A methionine sits at the heart of this binding site, on a helix it shares with a phenylalanine, a leucine and a lysine. The target is a bacterial DUF1572 domain-containing protein, and the design is a 63-residue minibinder whose three helices all meet that methionine.

Target sequence: MDPNLDQAFLKYSAEKLTQLAGRIEQCLTMLNEEQIWARGTDNENAIANLVLHLCGNVRQWIVSGVGNRPDARERDKEFAARSGVSGADLIARLSGTVQEAVATIQPLTSQQMAEMRTIQGYSGTVMEAIYHVVEHFSMHTGQILFATKMLTGADLGFYKHLRTAAAPHRETTP

Starting binder: MSAYEEVRSIMMKYAAQGGSDEDQKKFFDEFAEVAEREGLSPEEIKKIYYRVLFEVLAEEGFQ

All structures and binding outcomes here are computed predictions, not laboratory measurements. Each mutant carries one or two replacements in the binder and is compared with the parent sequence, the best design up to that point.

## Mutant 1: Asp21 and Leu53

Q: Asp21 forms a salt bridge with target Lys149, and Leu53 nestles against target Phe146, Met150 and Leu151. What does Asp21Ser + Leu53Lys do?

A: It ranks lower, and the model cannot place it reliably. Losing a charge pair and pushing lysine into a greasy patch could both contribute.

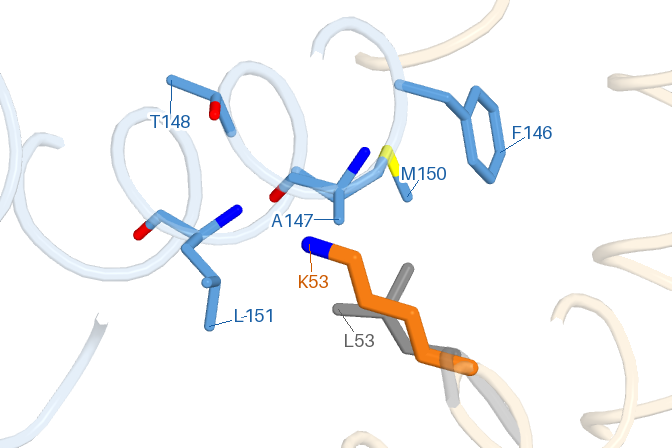
Leu53Lys overlaid on the parent's pose near target Phe146, Met150 and Leu151, with the old side chain gray, the new one orange and target residues blue. Each close-up shows one of several predicted models, with close polar atoms joined by dashes; a bond that most other predictions lack is treated as absent in the text.

## Mutant 2: Tyr49 and Glu60

Q: In helix 3, Tyr49 touches target Met150 and Ala154 and hydrogen-bonds to the Met150 backbone, while Glu60 grazes target Met139. How does Tyr49Phe + Glu60Asp fare?

A: It scores above the start and becomes the parent sequence. Phe49 keeps both nonpolar contacts without the hydrogen bond, and Asp60 stays marginal. The hydroxyl seems dispensable, though either replacement could explain the gain.

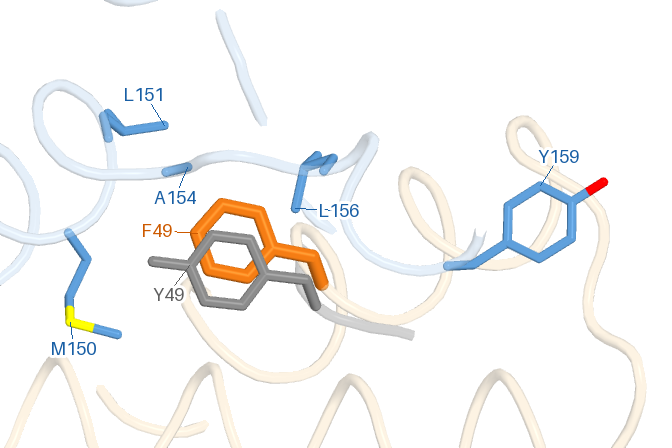
Tyr49Phe beside target Met150, Leu151 and Ala154.

## Mutant 3: Gly19 and Ile45

Q: Loop residue Gly19 brushes target Lys149, and Ile45 in helix 3 skims target Phe158. What about Gly19Trp + Ile45Leu?

A: The pair underperforms in silico. Both new side chains engage those neighbors more fully, but target Lys149 loses its salt bridge to Asp21 and its backbone hydrogen bond to Gln24. That cost may outweigh the extra packing.

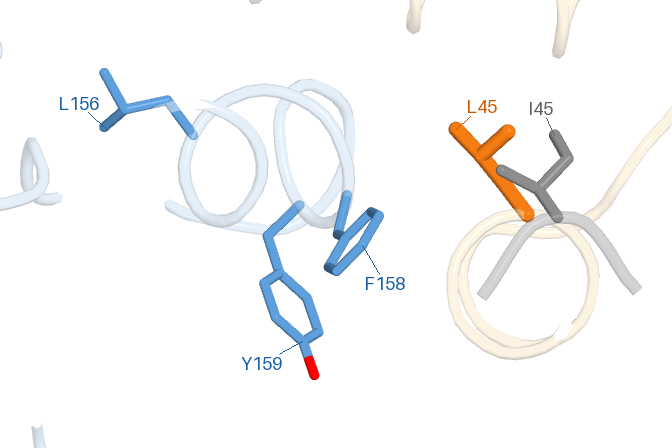
Ile45Leu near target Leu156, Phe158 and Tyr159.

## Mutant 4: Phe62

Q: In the binder's tail, Phe62 lies against target Leu50, His53, Phe79 and His140, with a backbone hydrogen bond to target Arg75. What happens with Phe62Ser?

A: The ranking hardly moves, and the parent sequence stays. Ser62 keeps the Arg75 bond and adds hydrogen bonds to target Gln120 and Tyr122, perhaps offsetting the missing ring.

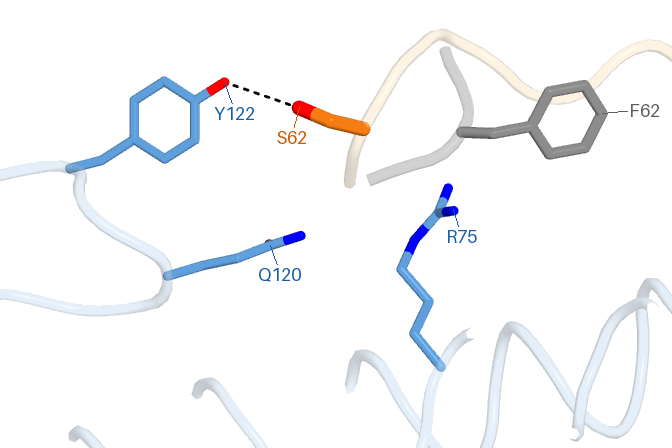
Phe62Ser near target Arg75, Gln120 and Tyr122, with the parent overlaid on the new pose.

## Mutant 5: Gln24 and Phe27

Q: Both helix 2 residues touch target Met150, and Gln24 also hydrogen-bonds to the backbone of target Lys149. Where does Gln24Asp + Phe27Ile land?

A: It scores far below the parent sequence, with no dependable placement on the target. Aspartate cannot donate glutamine's hydrogen bond, and isoleucine may cover the methionine less well than a ring does.

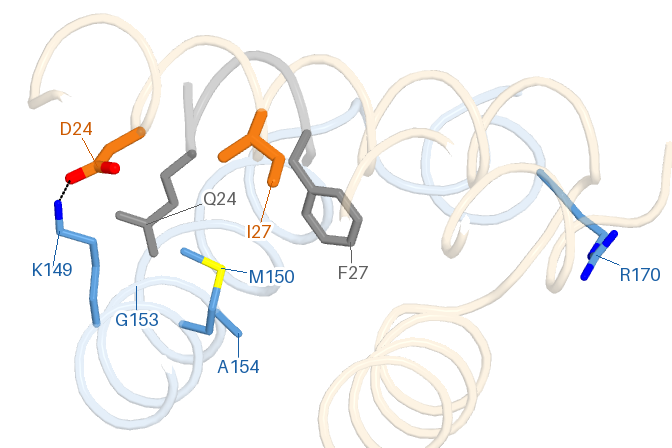
Gln24Asp + Phe27Ile with target Lys149, Met150 and Ala154.

## Mutant 6: Leu40

Q: Leu40 sits in the loop before helix 3 and has no lasting contact with the target. Does Leu40Ser matter?

A: By the model, this mutant is less likely to bind. Ser40 also stays off the target, and scattered contact changes elsewhere offer no clear explanation. The leucine may support the binder's own fold.

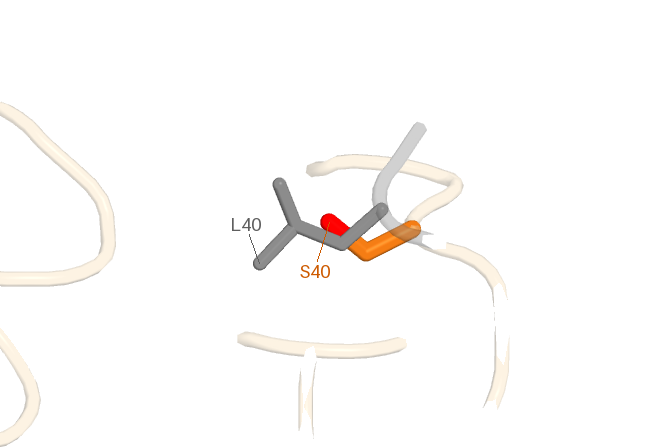
Leu40Ser, with no target residue near enough to draw.

## Mutant 7: Glu55 and Val or Leu at 57

Q: In helix 3, Glu55 lies near the like-charged target Glu44. Leu57 touches target Gln143 and Ala147, and its backbone bonds to Gln143. What comes of Glu55Ser + Leu57Val?

A: It ranks higher, and both replacements carry forward. Ser55 only grazes Glu44, Val57 still meets Gln143, and binder Tyr50 and Arg51 gain contacts with target Leu151 and Gly40, respectively. Relief of charge repulsion is plausible, but the valine may contribute too.

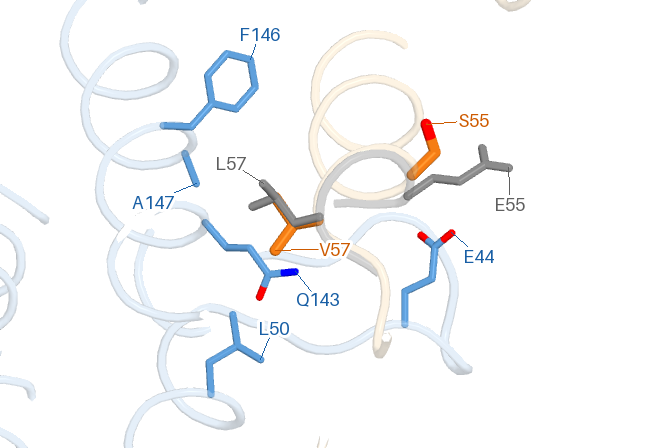
Glu55Ser + Leu57Val near target Glu44, Gln143 and Ala147.

## Mutant 8: Phe28 and Pro42

Q: Phe28 in helix 2 spans target Met150, Gly153, Ala154 and Phe158, while Pro42 in helix 3 has no regular partner. How does Phe28Leu + Pro42Ile compare?

A: It is computed to be strongly unfavorable. Ile42 reaches target Leu162, but Leu28 lets go of Met150 and Gly153, and binder Asp21 and Gln24 lose target Lys149. The smaller side chain may seat helix 2 differently.

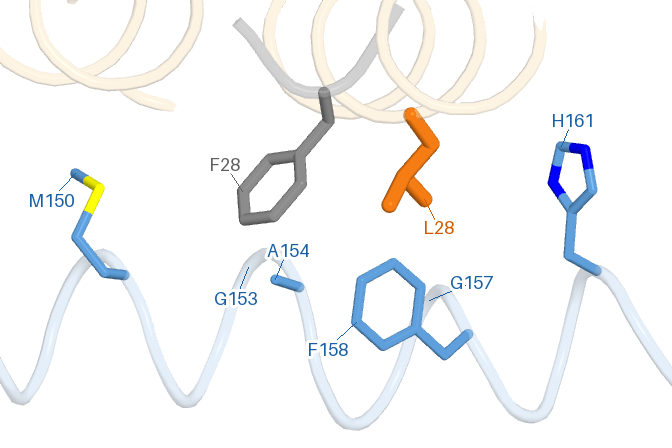
Phe28Leu among target Met150, Gly153, Ala154 and Phe158.

## Mutant 9: Ala15 and Phe62

Q: Ala15 in helix 1 touches target Phe146, and Phe62 contacts target His53, Phe79 and Arg75. What is the effect of Ala15Leu + Phe62Ile?

A: It scores about level with the parent sequence and is set aside. Leu15 meets the same ring, while Ile62 merely brushes His53 and Arg75. Again, the tail's packing appears to count for little.

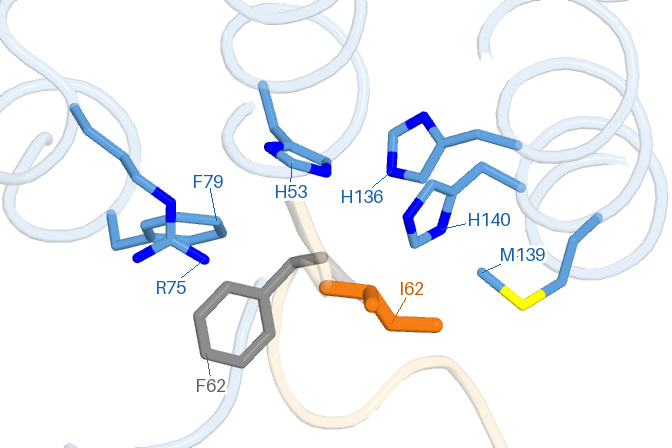
Phe62Ile near target His53, Arg75 and Phe79.

## Mutant 10: Phe31 and Tyr50

Q: Phe31 in helix 2 leans on target Phe158. Tyr50 in helix 3 hydrogen-bonds to target Glu34 and touches target Ala38 and Leu151. What does Phe31Lys + Tyr50Lys bring?

A: The mutant ranks far lower. Lys31 has no stable partner, Lys50 just skims target Arg39 and Gly40, and binder Lys46 loses its salt bridge to Glu34. Flexible, charged chains probably cannot replace the rings' broad surfaces.

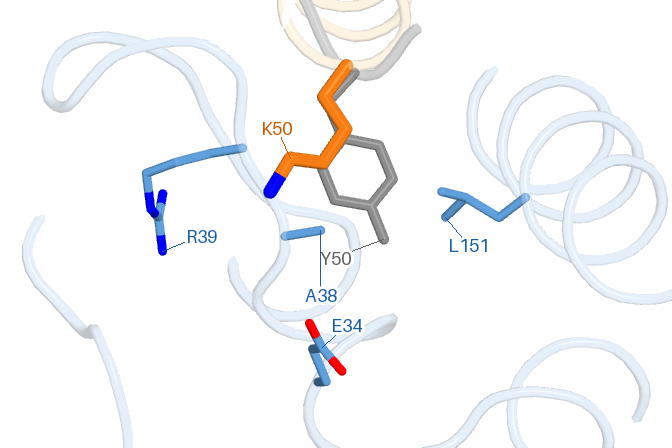
Tyr50Lys beside target Glu34, Ala38, Arg39 and Leu151.

## Mutant 11: Ala35

Q: Ala35, in helix 2, makes no consistent contact with the target. How does Ala35Leu do?

A: It underperforms in silico. Leu35 also stays clear, while binder Ala32 gains target His161 and Gln24 slips off target Met150. The added bulk might nudge the helix, but the contacts leave the cause open.

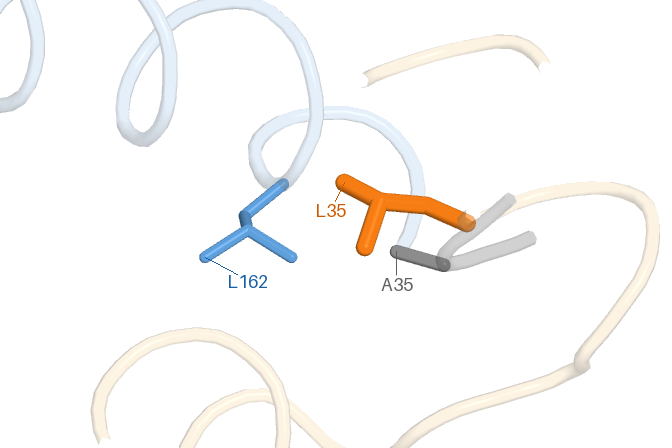
Ala35Leu with target Leu162.

## Mutant 12: Phe49 and Glu59

Q: Phe49 rests against target Met150, Leu151 and Ala154, and Glu59, late in helix 3, grazes target Asn45. What follows from Phe49Tyr + Glu59Asn?

A: This pair scores below the parent sequence. Tyr49 regains its bond to the Met150 backbone but loses Leu151, and Asn59 brushes target Glu44. Together with mutant 2, this suggests a preference for phenylalanine, although neither isolates it.

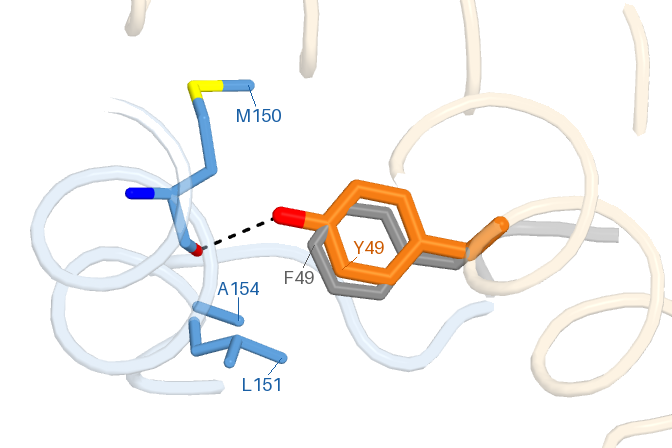
Phe49Tyr against target Met150, Leu151 and Ala154.

## Mutant 13: Phe28 and Lys46

Q: Phe28 covers target Met150, Gly153, Ala154 and Phe158, and Lys46 in helix 3 pairs with target Glu34. Where does Phe28Leu + Lys46Val rank?

A: It ranks much lower. Leu28 retains only Ala154, Val46 scarcely reaches target Leu156, and Glu34 loses both the salt bridge and its hydrogen bond from binder Tyr50. Both Leu28 mutants fall steeply, which points to the ring, though each carries another replacement.

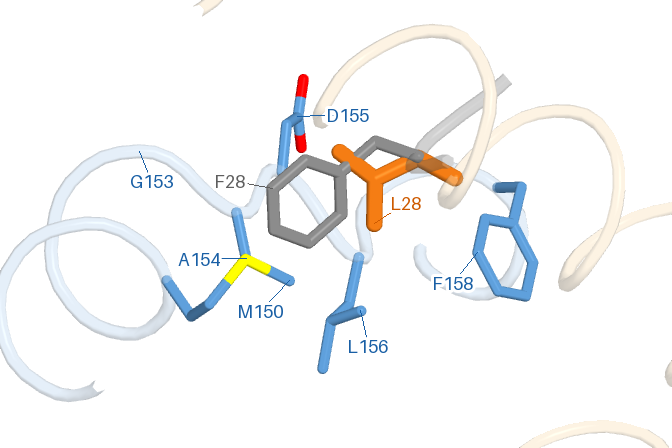
Phe28Leu near target Met150, Ala154 and Phe158.

## Mutant 14: Gly19

Q: Gly19, in the loop after helix 1, now makes a backbone hydrogen bond to target Lys149. What does Gly19Met change?

A: It outperforms the parent sequence in silico and takes its place. Met19 lies across target Phe146 and Met150, probably extending the hydrophobic interface. Its flexible chain may fit more easily than the tryptophan of mutant 3, which was never tested alone.

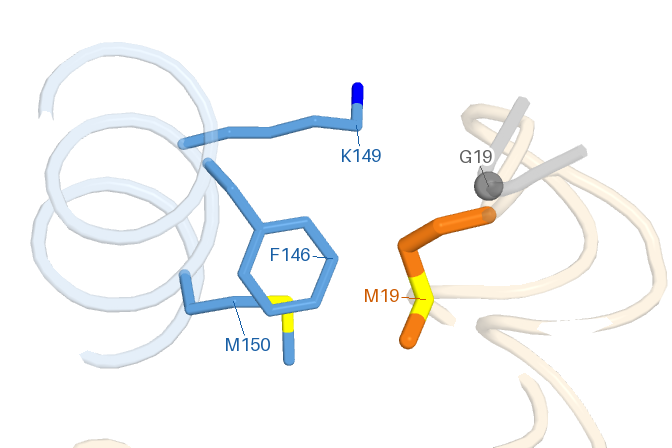
Gly19Met beside target Phe146, Lys149 and Met150.

## Mutant 15: Phe54 and Ala58

Q: In helix 3, Phe54 presses on target loop residues Ala38 and Arg39, and Ala58 lightly touches target Gln143. How about Phe54His + Ala58Arg?

A: The model finds it much less likely to bind. His54 hydrogen-bonds to the backbones of target Ala38 and Asn45, and Arg58 makes a backbone bond to Gln143 as binder Val57 loses its own. The new polar bonds may not repay the cost of shedding water.

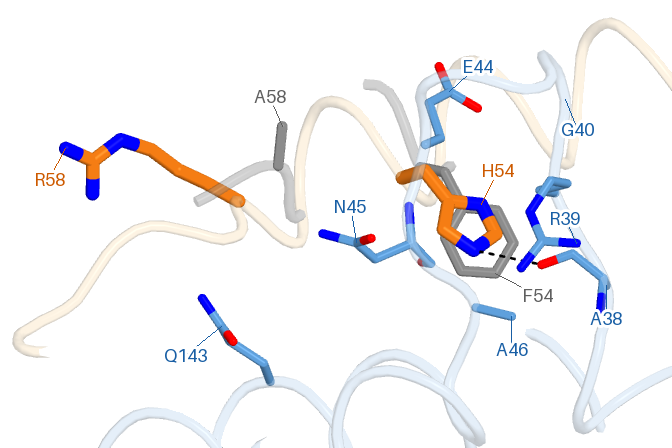
Phe54His + Ala58Arg near target Ala38, Arg39, Asn45 and Gln143.

## Mutant 16: Ala58 and Asp60

Q: At the end of helix 3, Ala58 grazes target Gln143 and Asp60 has no settled partner. How does Ala58Leu + Asp60Met fare?

A: It is computed to be favorable and becomes the parent sequence. The binder shifts, Met60 settles onto target Phe146, and Leu58 only skims target Glu44 and Gln143. Extra cover for Phe146 is a likely reason, though the two replacements cannot be separated.

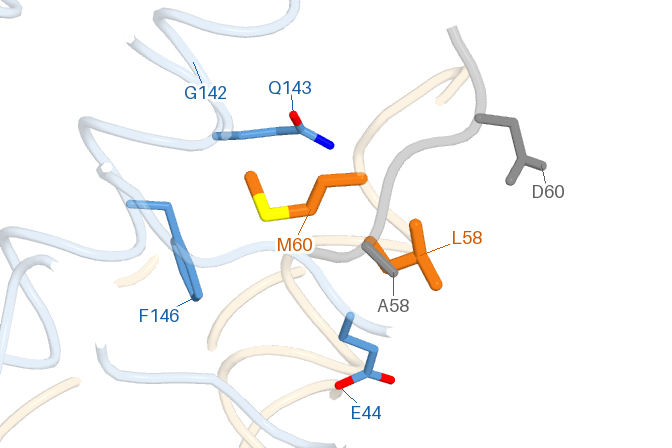
Ala58Leu + Asp60Met near target Glu44, Gln143 and Phe146, with the parent overlaid on the new pose.

## Mutant 17: Asp21 and Lys46

Q: Asp21 and Lys46 form salt bridges with target Lys149 and Glu34, respectively. What happens with Asp21Leu + Lys46Tyr?

A: It scores far below the parent sequence. Leu21 finds no lasting contact, Tyr46 just brushes target Tyr159, and the binder shifts, with Tyr50 losing its bond to Glu34. The charge pairs probably help hold the binder in register.

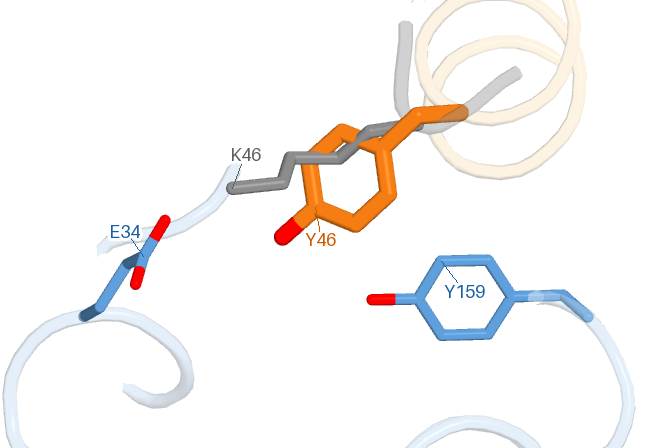
Lys46Tyr with target Glu34 and Tyr159.

## Mutant 18: Glu59 and Phe62

Q: Neither Glu59 nor the tail's Phe62 now touches the target consistently. What does Glu59Ala + Phe62Leu do?

A: The ranking is essentially unchanged, so the parent sequence stays. Neither new residue engages the target, which fits the tolerance already seen at position 62.

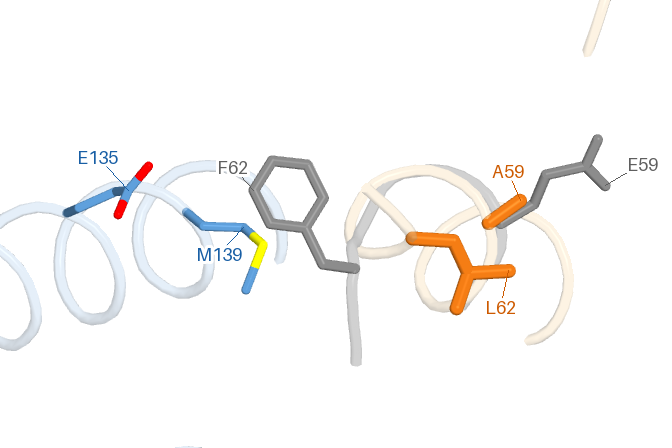
Glu59Ala + Phe62Leu with target Glu135 and Met139.

## Mutant 19: Tyr50 and Phe54

Q: Tyr50 bonds to target Glu34 and touches target Ala38 and Leu151, while Phe54 lies along target Ala38, Arg39 and Gly40. How does Tyr50Trp + Phe54Ile compare?

A: It underperforms by a wide margin in silico. Trp50 meets target Glu34, Gln35 and Leu151 without the hydrogen bond, Ile54 trades Gly40 for target Ile47, and the pose moves. Shape and hydrogen bonding seem to matter here beyond hydrophobicity alone.

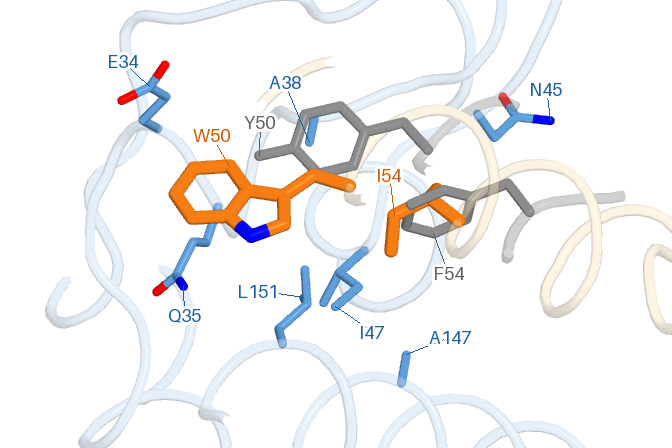
Tyr50Trp + Phe54Ile among target Glu34, Ala38, Ile47 and Leu151.

## What this target wants

The best design is mutant 16, which ranks far above the start and has a confidently predicted interface. It carries Gly19Met + Tyr49Phe + Glu55Ser + Leu57Val + Ala58Leu + Glu60Met.

Final binder: MSAYEEVRSIMMKYAAQGMSDEDQKKFFDEFAEVAEREGLSPEEIKKIFYRVLFSVVLEMGFQ

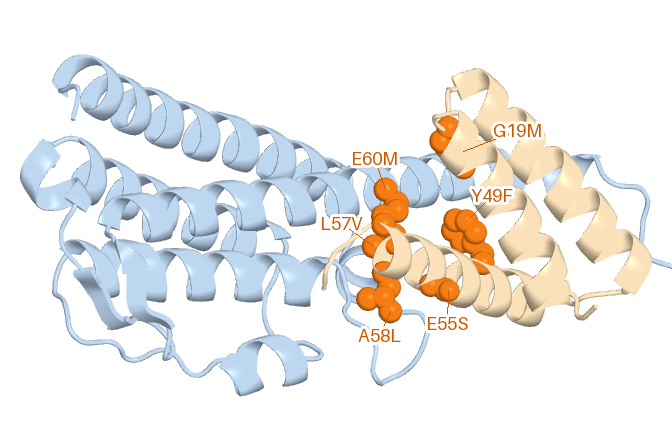
The final complex, with the target pale blue, the binder pale orange and side chains that differ from the start as orange spheres.

The predictions favor broad nonpolar cover over target Phe146, Met150 and Leu151. Binder Leu53 touches all three, and Phe27, Phe28 and Phe49 surround the methionine. Met11, Ala15, Met19, Val56 and Met60 gather around target Phe146, with methionine at 19 the only gain shown by a single replacement.

Around that core, they favor specific partners: acidic Asp21 and the amide of Gln24 for target Lys149, and basic Lys46 and the hydroxyl of Tyr50 for target Glu34. Phe54 suits the target loop at Ala38 to Gly40, and a neutral residue at 55, tested together with Val57, appears preferable near target Glu44. Binder position 62 is forgiving.

The designs to avoid, by the model, put charged or polar side chains on the nonpolar contacts, swap the interface rings of helices 2 and 3 for branched chains, or give up the salt bridges. Most of that evidence comes from paired replacements, so individual blame is uncertain. Residues off the interface deserve care too, since the predictions favor keeping Ala35 and Leu40.